Designing a nanobody against a KTSC domain-containing protein

A histidine on a helix of the target, a KTSC domain-containing protein from Pseudomonadota, marks the site where this nanobody is modelled to sit. All structures and binding effects described here come from computed predictions, not measurements.

Target sequence: MDTAIATRPAIPLVTVESSQIAAIGHDAATNTLAVQFPSKTDRPGSVYHYANFTAADYAAFQAAESKGKHFIHQIKPFEEKYPFTRIS

Starting nanobody sequence: DVQLVESGGGLVQAGGSLRLSCAASGFTFSDRWMYWGRQAPGKGREWVSGISDDGRTTYYASSVKGRFTISRDNAKNTLYLQMNNLKPEDTALYYCATLEIDSDDLEHASYYWGQGTQVTVSS

The two are predicted to dock like this:
């Protein structure tokens, strides 16, 4: 487990038009996808990092008509391919 | 109510084949992506494969790719998993699944799971 103090590189997040995903970002040097989910409170939504997420994977995600459908059908079910960690 | 009933499991020798079926009711099957998962003794449940509503897009876990084939018959409301070249490591309870209706909470997305069918692969 990491400390909460910035010992990990941050991945910049860009807001997307989706009721199901608040923002996404990518670090091509580490092949890491960042996803922020909408918050149901006044606190910021949770952020997750997904490993093994190539630039090609990210381009496909960015091009998806529905970010939510792409995530739930092509990213979330495949935990072996895309191991994940909750960052916040 | 959503109902998913798996069948076709059994005892098979390593290298053998089985075909699993999942009969679905209580929802519009042709509108739903469908999935297979499995749970081996002493391990957590893992995703095995998934298939789009029209059957044109499929996904596989790396451990089964090239050996397992997911398919569906929307006229019969049935999902299939053809398992070839079975290994002892494939021994597990196999479940079919679909998303709960109208889940917008993708962080905590819930899947409706069937009761499972046991596959046992002897060495």
């Amino acid at each position: 487990m990491d400390t909460a103090i910035a010992t990990r590189p941050a991945i910049p997040l860009v807001t997307v038009e989706s009721s199901q995903i608040a923002a996404i970002g990518h670090d091509a040097a580490t092949n890491t996808l960042a996803v922020q989910f909408p918050s149901k409170t006044d606190r910021p939504g949770s952020v997750y990092h997904y490993a093994n997420f190539t630039a090609a994977d990210y381009a496909a995600f960015q091009a998806a008509e529905s970010k939510g459908k792409h995530f739930i059908h092509q990213i979330k079910p495949f935990e072996e391919k895309y191991p994940f960690t909750r960052i916040s | 109510d959503v109902q998913l009933v798996e069948s076709g499991g059994g005892l098979v020798q390593a290298g053998g084949s089985l075909r699993l079926s999942c009969a679905a009711s209580g929802f519009t099957f042709s509108d739903r992506w469908m999935y297979w998962g499995r749970q081996a003794p002493g391990k957590g449940r893992e995703w095995v494969s998934g298939i789009s509503d029209d059957g044109r897009t499929t996904y596989y876990a790396s451990s089964v790719k090239g050996r397992f084939t997911i398919s569906r018959d929307n006229a019969k409301n049935t999902l299939y998993l053809q398992m070839n070249n079975l290994k002892p490591e494939d021994t597990a309870l196999y479940y079919c699944a679909t998303l709960e209706i109208d889940s917008d909470d993708l962080e905590h997305a819930s899947y409706y799971w069937g009761q499972g069918t046991q596959v046992t692969v002897s060495s």

Numbering runs sequentially along each chain and follows no antibody scheme. At the start, the binder's CDR1 loop sets Trp33 and Tyr35 against target His73. In CDR3, Leu106 occupies a largely hydrophobic patch, and Glu107 hydrogen-bonds to target Ser46 and Tyr48. Each round makes substitutions in the current lead, the best binder so far.

Q: True or false: compared with the starting design, Leu106Gln changes predicted binding very little.

A: False; predicted binding deteriorates sharply. Binder Leu106 nestles among target Gln20, Ile21, Phe37, Gly68, Phe71 and Ile72, whereas the glutamine variant cannot be placed reliably. Burying a polar amide among these mostly nonpolar groups is probably costly. Leucine stays.

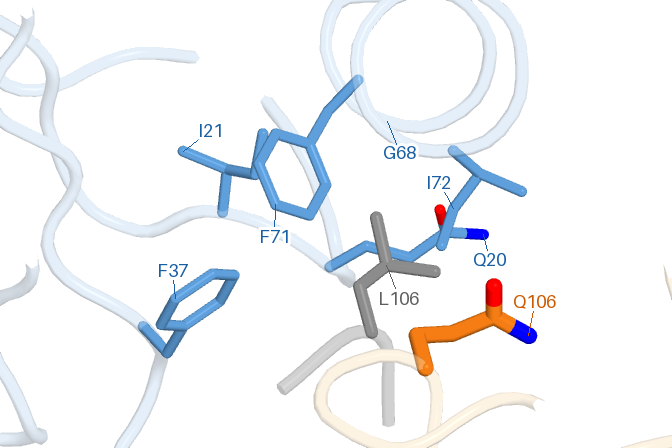
Leu106Gln beside target Gln20, Ile21, Phe37, Phe71 and Ile72, with the old side chain gray, the new one orange and target residues blue. Dashes in these pictures mark polar contacts in a single prediction; the description keeps to bonds found in a majority of the models.

Q: How would you describe the impact of Trp33Leu + Tyr35Val + Tyr111Ile on predicted binding?

A: Negligible, most likely, so the lead stands. The binder shifts, with Leu33 reaching target Ile72 as well as His73. Binder Val35 touches target His73 but lacks the tyrosine's hydrogen bond and Pro77 contact. In CDR3, position 111 goes from grazing target Pro77 to resting on Lys76 and Pro77. Gains and losses may cancel.

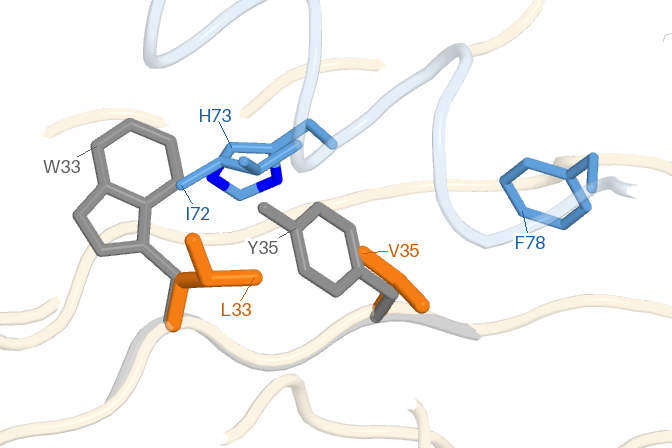
Tyr35Val and Trp33Leu near target Ile72, His73 and Phe78, with the old binder overlaid on the new pose.

Q: Does Tyr59Asn compromise recognition of the target?

A: No, predicted recognition is essentially unaffected. This CDR2 position gives up target Phe78 and only brushes His73, while binder Glu107 gains a salt bridge to target Arg86. The aromatic contact seems dispensable, but the substitution is not kept.

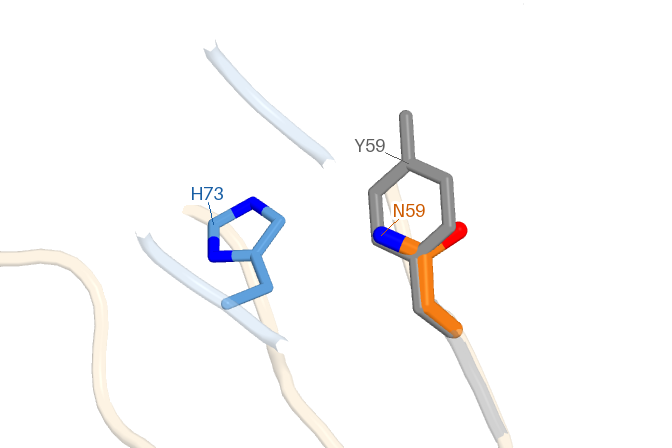
Tyr59Asn near target His73, with the old binder overlaid on the new pose.

Q: Can the Asp105Ile variant out-bind the current lead?

A: No, it is predicted to fall short and is dropped. Asp105 in CDR3 only grazes target Lys40, yet the variant has no dependable modelled placement. So faint a contact does not explain the loss.

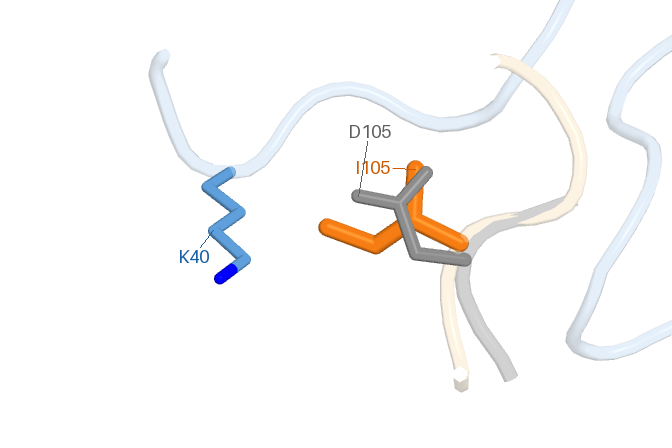
Asp105Ile near target Lys40.

Q: Is the Tyr35Ile variant predicted to bind the target more strongly?

A: Yes, it appears to, and it becomes the current lead. Binder Ile35 gives up the hydrogen bond to target His73 and lies against His73, Pro77 and Phe78. The pose shifts: binder Trp33 meets target Lys69, framework Trp47 meets target Gln74, and framework Arg45 makes a backbone hydrogen bond to target Glu80, while binder Tyr59 leaves Phe78. A smaller hydrophobic side chain may let the surfaces settle together better.

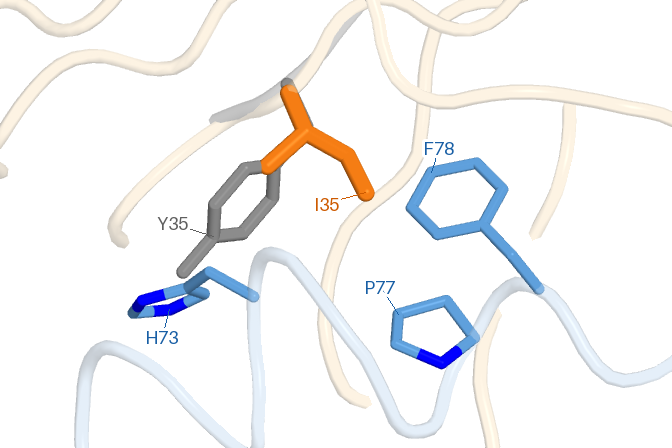
Tyr35Ile near target His73, Pro77 and Phe78, with the old binder overlaid on the new pose.

Q: True or false: compared with the current lead, Ser103Leu changes predicted binding very little.

A: False; predicted binding deteriorates, and serine stays. Ser103 in CDR3 skims target Gln20. Leucine gains a backbone hydrogen bond there, but neighbouring binder Asp104 loses its own Gln20 contact. The extra bulk may disturb the loop.

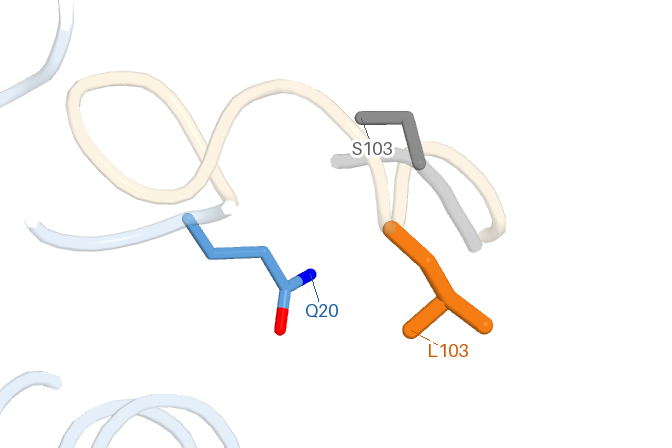
Ser103Leu near target Gln20.

Q: How would you describe the impact of Leu106Ile on predicted binding?

A: Positive, most likely, and it is carried forward. In the current lead, binder Leu106 touches target Gln20, Gly68, Phe71 and Ile72. Isoleucine keeps these and recovers Ile21 and Phe37, which leucine reaches in the starting design. Branching nearer the backbone seems to suit the patch, even though the hydrogen bond from binder Arg45 is lost.

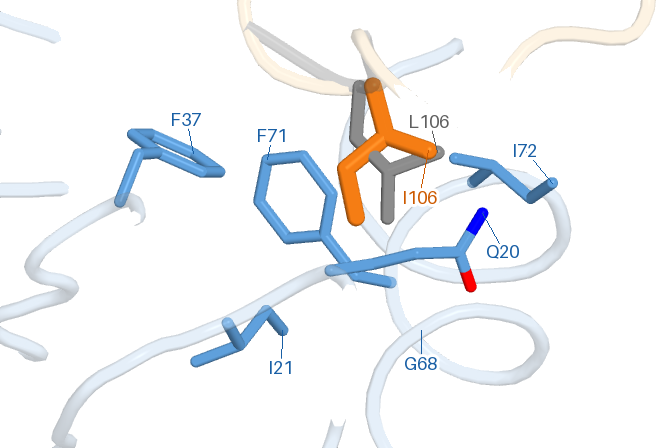
Leu106Ile among target Gln20, Ile21, Phe37, Gly68, Phe71 and Ile72.

Q: Does Ser103Asp + Asp104Arg + Tyr111His compromise recognition of the target?

A: Yes, predicted recognition is badly compromised, and the lead stands. Binder Tyr111 now lies against target Ile72, Lys76 and Pro77 and hydrogen-bonds to the Ile72 backbone. Histidine keeps that bond but rests only on Pro77. Binder Asp103 loses serine's faint touch on target Gln20, and position 104 still just grazes it. The smaller ring or the rearranged charges could be responsible.

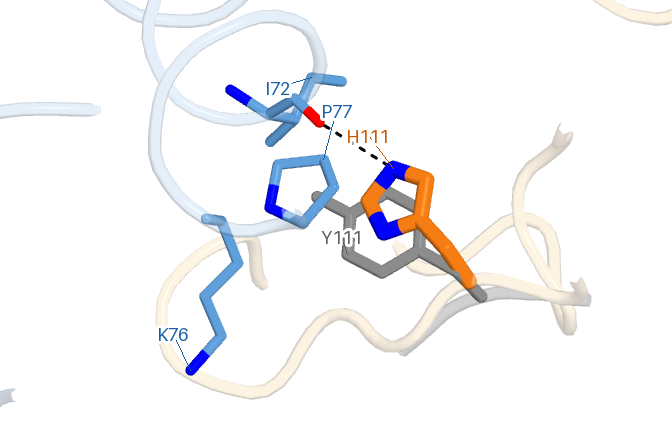
Tyr111His near target Ile72, Lys76 and Pro77.

Q: Can the Trp33Tyr + Glu100Lys + Asp104Asn variant out-bind the current lead?

A: Yes, it is predicted to, and all three substitutions are carried forward. Binder Asn104 turns a marginal touch on target Gln20 into close contact and a hydrogen bond. Binder Tyr33 keeps target His73 but releases Lys69, while binder Ile35 leaves target Pro77 and Phe78. Position 100 in CDR3 has no consistent contact before or after. This round cannot assign the gain to one substitution.

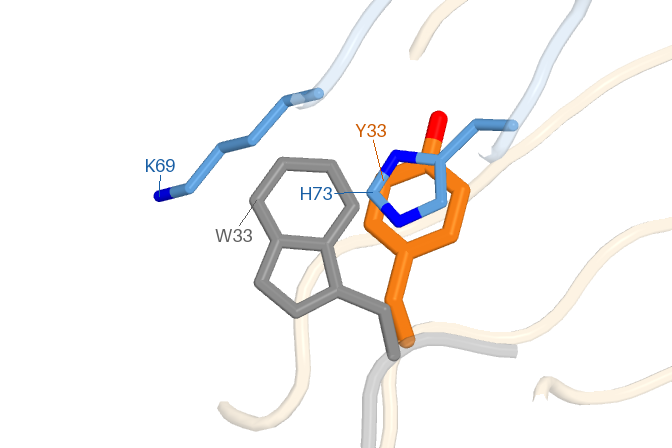
Trp33Tyr near target Lys69 and His73.

Q: Is the Ile35Tyr + Arg56Ser + Asp102Lys variant predicted to bind the target more strongly?

A: No, it is predicted to bind far more weakly and is discarded. Binder position 35 touches target His73 either way, and positions 56 in CDR2 and 102 in CDR3 make no lasting contact in either form. The contacts leave this loss unexplained.

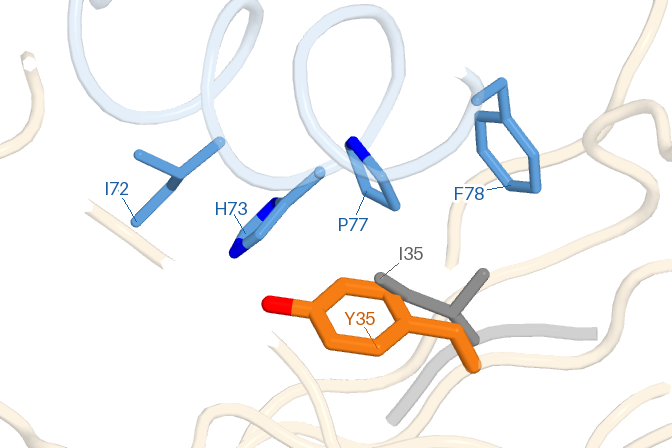
Ile35Tyr near target Ile72, His73, Pro77 and Phe78.

Q: True or false: Tyr33Met + Ser103Ala + Glu107Asp changes predicted binding very little.

A: False; predicted binding deteriorates greatly, and the lead stands. The variant cannot be placed with confidence. In the lead, Tyr33 rests on target His73, Ser103 skims target Gln20, and Glu107 lies against target Phe37 and Tyr48, hydrogen-bonding to Ser46, Tyr48 and, through backbone, Lys76. Aspartate may be too short for that network, though the other substitutions could contribute.

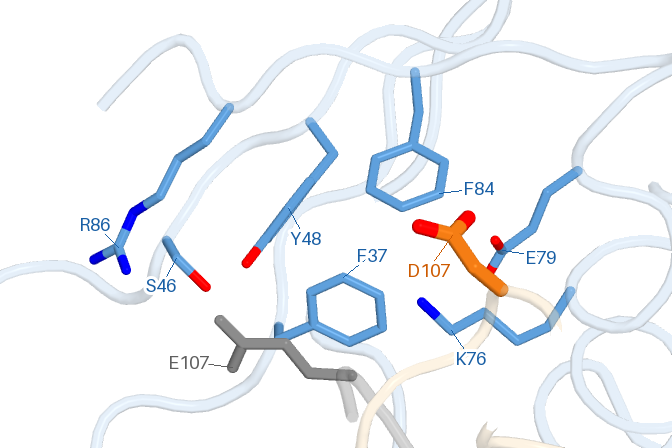
Glu107Asp near target Phe37, Ser46, Tyr48 and Lys76, with the variant overlaid on the earlier pose.

Q: How would you describe the impact of Ile35Leu + Asn104Gly + Tyr111Arg on predicted binding?

A: Strongly negative, most likely, so none is kept. Binder Leu35 leaves target His73 and barely reaches Pro77, and binder Gly104 loses target Gln20. Binder Arg111 trades the tyrosine's contacts for a hydrogen bond to the target Pro77 backbone and a salt bridge with Glu79. These new polar links apparently cannot repay the combined losses.

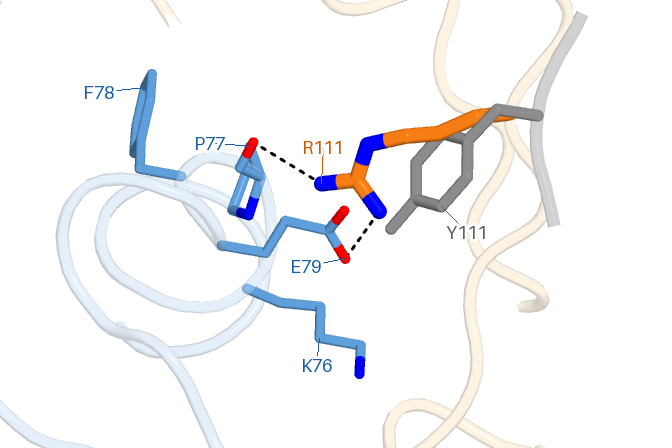
Tyr111Arg near target Lys76, Pro77, Phe78 and Glu79, with the old binder overlaid on the new pose.

Q: Does Arg56Ile compromise recognition of the target?

A: No, predicted recognition is about the same. Neither side chain steadily engages the target from this CDR2 position, which probably explains the tolerance. Arginine stays.

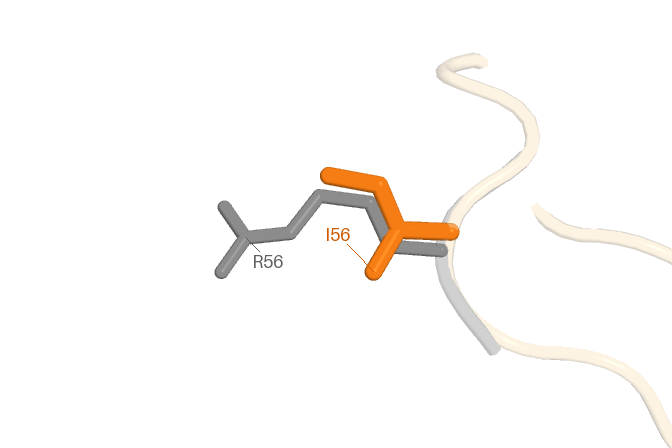
Arg56Ile, with no target residue near enough to draw.

Q: Can the Ile35Tyr variant, with no other substitution, out-bind the current lead?

A: No, it is predicted to fall far short, so isoleucine stays. Tyrosine keeps the contact with target His73 and adds a hydrogen bond, and binder Trp47 gains another to that residue's backbone. Fit seems to matter more here than hydrogen bonding. This substitution alone could account for the loss in the earlier combination containing it.

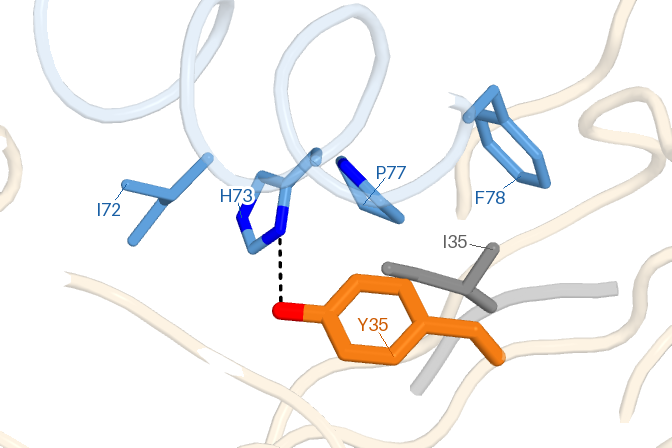
Ile35Tyr beside target Ile72, His73, Pro77 and Phe78.

Q: Is the Lys100Met + Ser103Asn + Asn104Gly variant predicted to bind the target more strongly?

A: No, its computed binding is much weaker, and it is dropped. Binder Gly104 holds target Gln20 only by a backbone hydrogen bond, position 103 loses its light touch there, and position 100 still has no steady partner. Elsewhere, binder Ile35 leaves target His73, binder Ile106 leaves target Gly68, and framework Glu46 loses its salt bridge to target Lys81. A changed CDR3 shape may unsettle the wider interface.

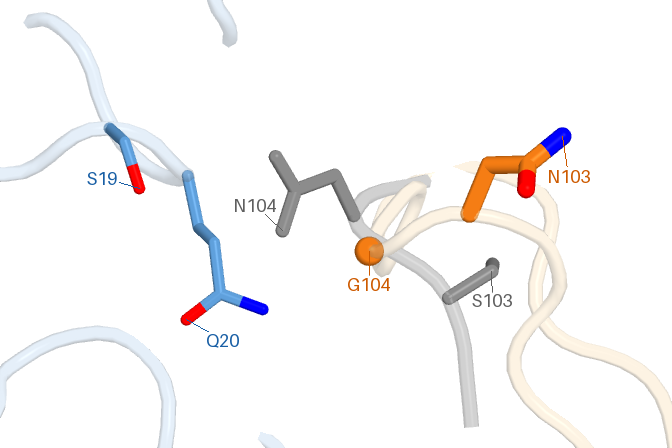
Asn104Gly and Ser103Asn near target Ser19 and Gln20.

Q: True or false: compared with the current lead, Asn104Asp changes predicted binding very little.

A: True. Aspartate loses the hydrogen bond to target Gln20 and merely brushes it, so that bond seems to add little by itself. Asparagine stays.

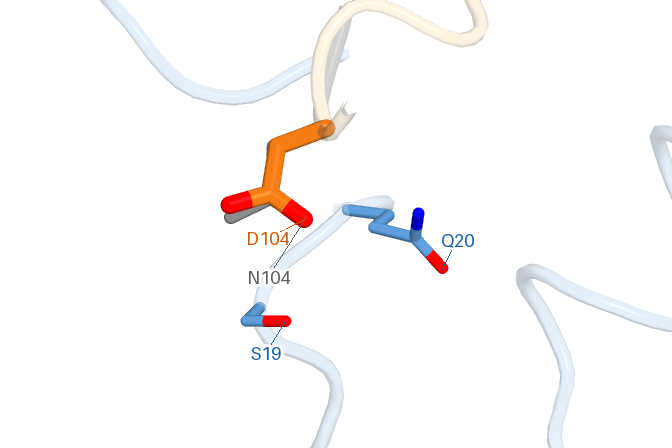
Asn104Asp near target Ser19 and Gln20.

Q: How would you describe the impact of Tyr111Leu on predicted binding?

A: Strongly negative, most likely, so tyrosine stays. Leucine retains target Pro77 but loses Lys76 and Ile72, including the backbone hydrogen bond. Binder Glu46, Trp47 and Glu107 also lose contacts. A long ring with a polar tip probably spans this surface in a way leucine cannot.

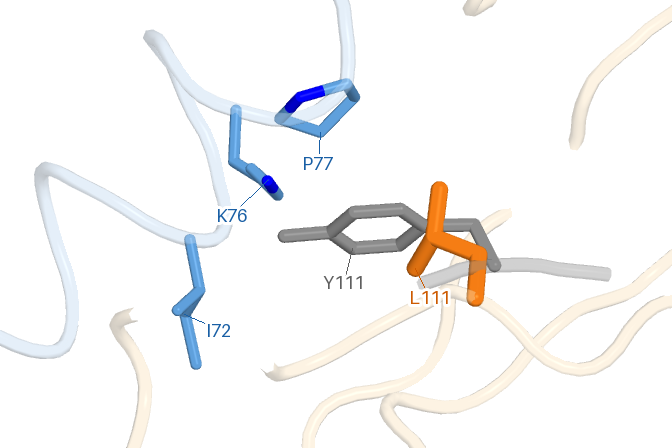
Tyr111Leu near target Ile72, Lys76 and Pro77.

Q: Does Tyr33Trp compromise recognition of the target?

A: No, predicted recognition is about the same, and the lead stands. Tryptophan keeps target His73 and adds Lys69, while binder Ile35 regains target Pro77 and Phe78. Either ring appears adequate. Since reversing position 33 or 104 alone costs little, Glu100Lys may contribute to the trio's earlier gain, but it is never tested alone.

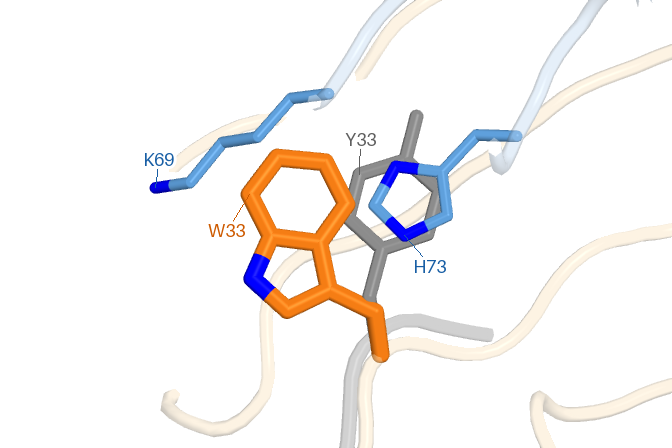
Tyr33Trp near target Lys69 and His73.

The best design carries Trp33Tyr + Tyr35Ile + Glu100Lys + Asp104Asn + Leu106Ile. It is predicted to bind far better than the start, with a confidently modelled interface.

Final sequence: DVQLVESGGGLVQAGGSLRLSCAASGFTFSDRYMIWGRQAPGKGREWVSGISDDGRTTYYASSVKGRFTISRDNAKNTLYLQMNNLKPEDTALYYCATLKIDSNDIEHASYYWGQGTQVTVSS

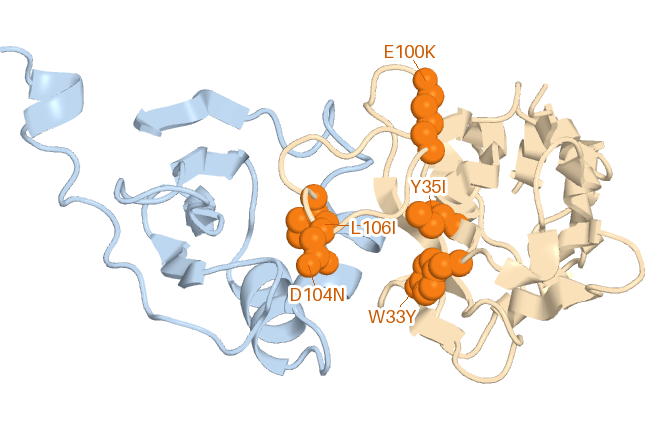
The final complex, with the target pale blue, the binder pale orange and side chains that differ from the start as orange spheres.

For this target, the predictions favor a hydrophobic side chain at binder position 106, with isoleucine the best tried, filling the patch around target Ile21, Phe37, Phe71 and Ile72. Against target His73, they favor isoleucine at binder position 35 and accept tyrosine or tryptophan at 33. They favor keeping binder Tyr111 across target Ile72, Lys76 and Pro77 and, on less direct evidence, binder Glu107 reaching target Ser46 and Tyr48. Framework residues complete the modelled interface: Trp47 and Trp113 cover target Phe78, while Gln39, Arg45 and Glu46 engage target Glu80 or Lys81.

The predictions argue against glutamine at binder position 106, tyrosine at 35, isoleucine at 105 and leucine at 103 or 111. Glycine at 104, aspartate at 107 and histidine or arginine at 111 are suspect, though seen only in combinations. Overall, they favor side chains whose shape fits the site over those that simply add a hydrogen bond.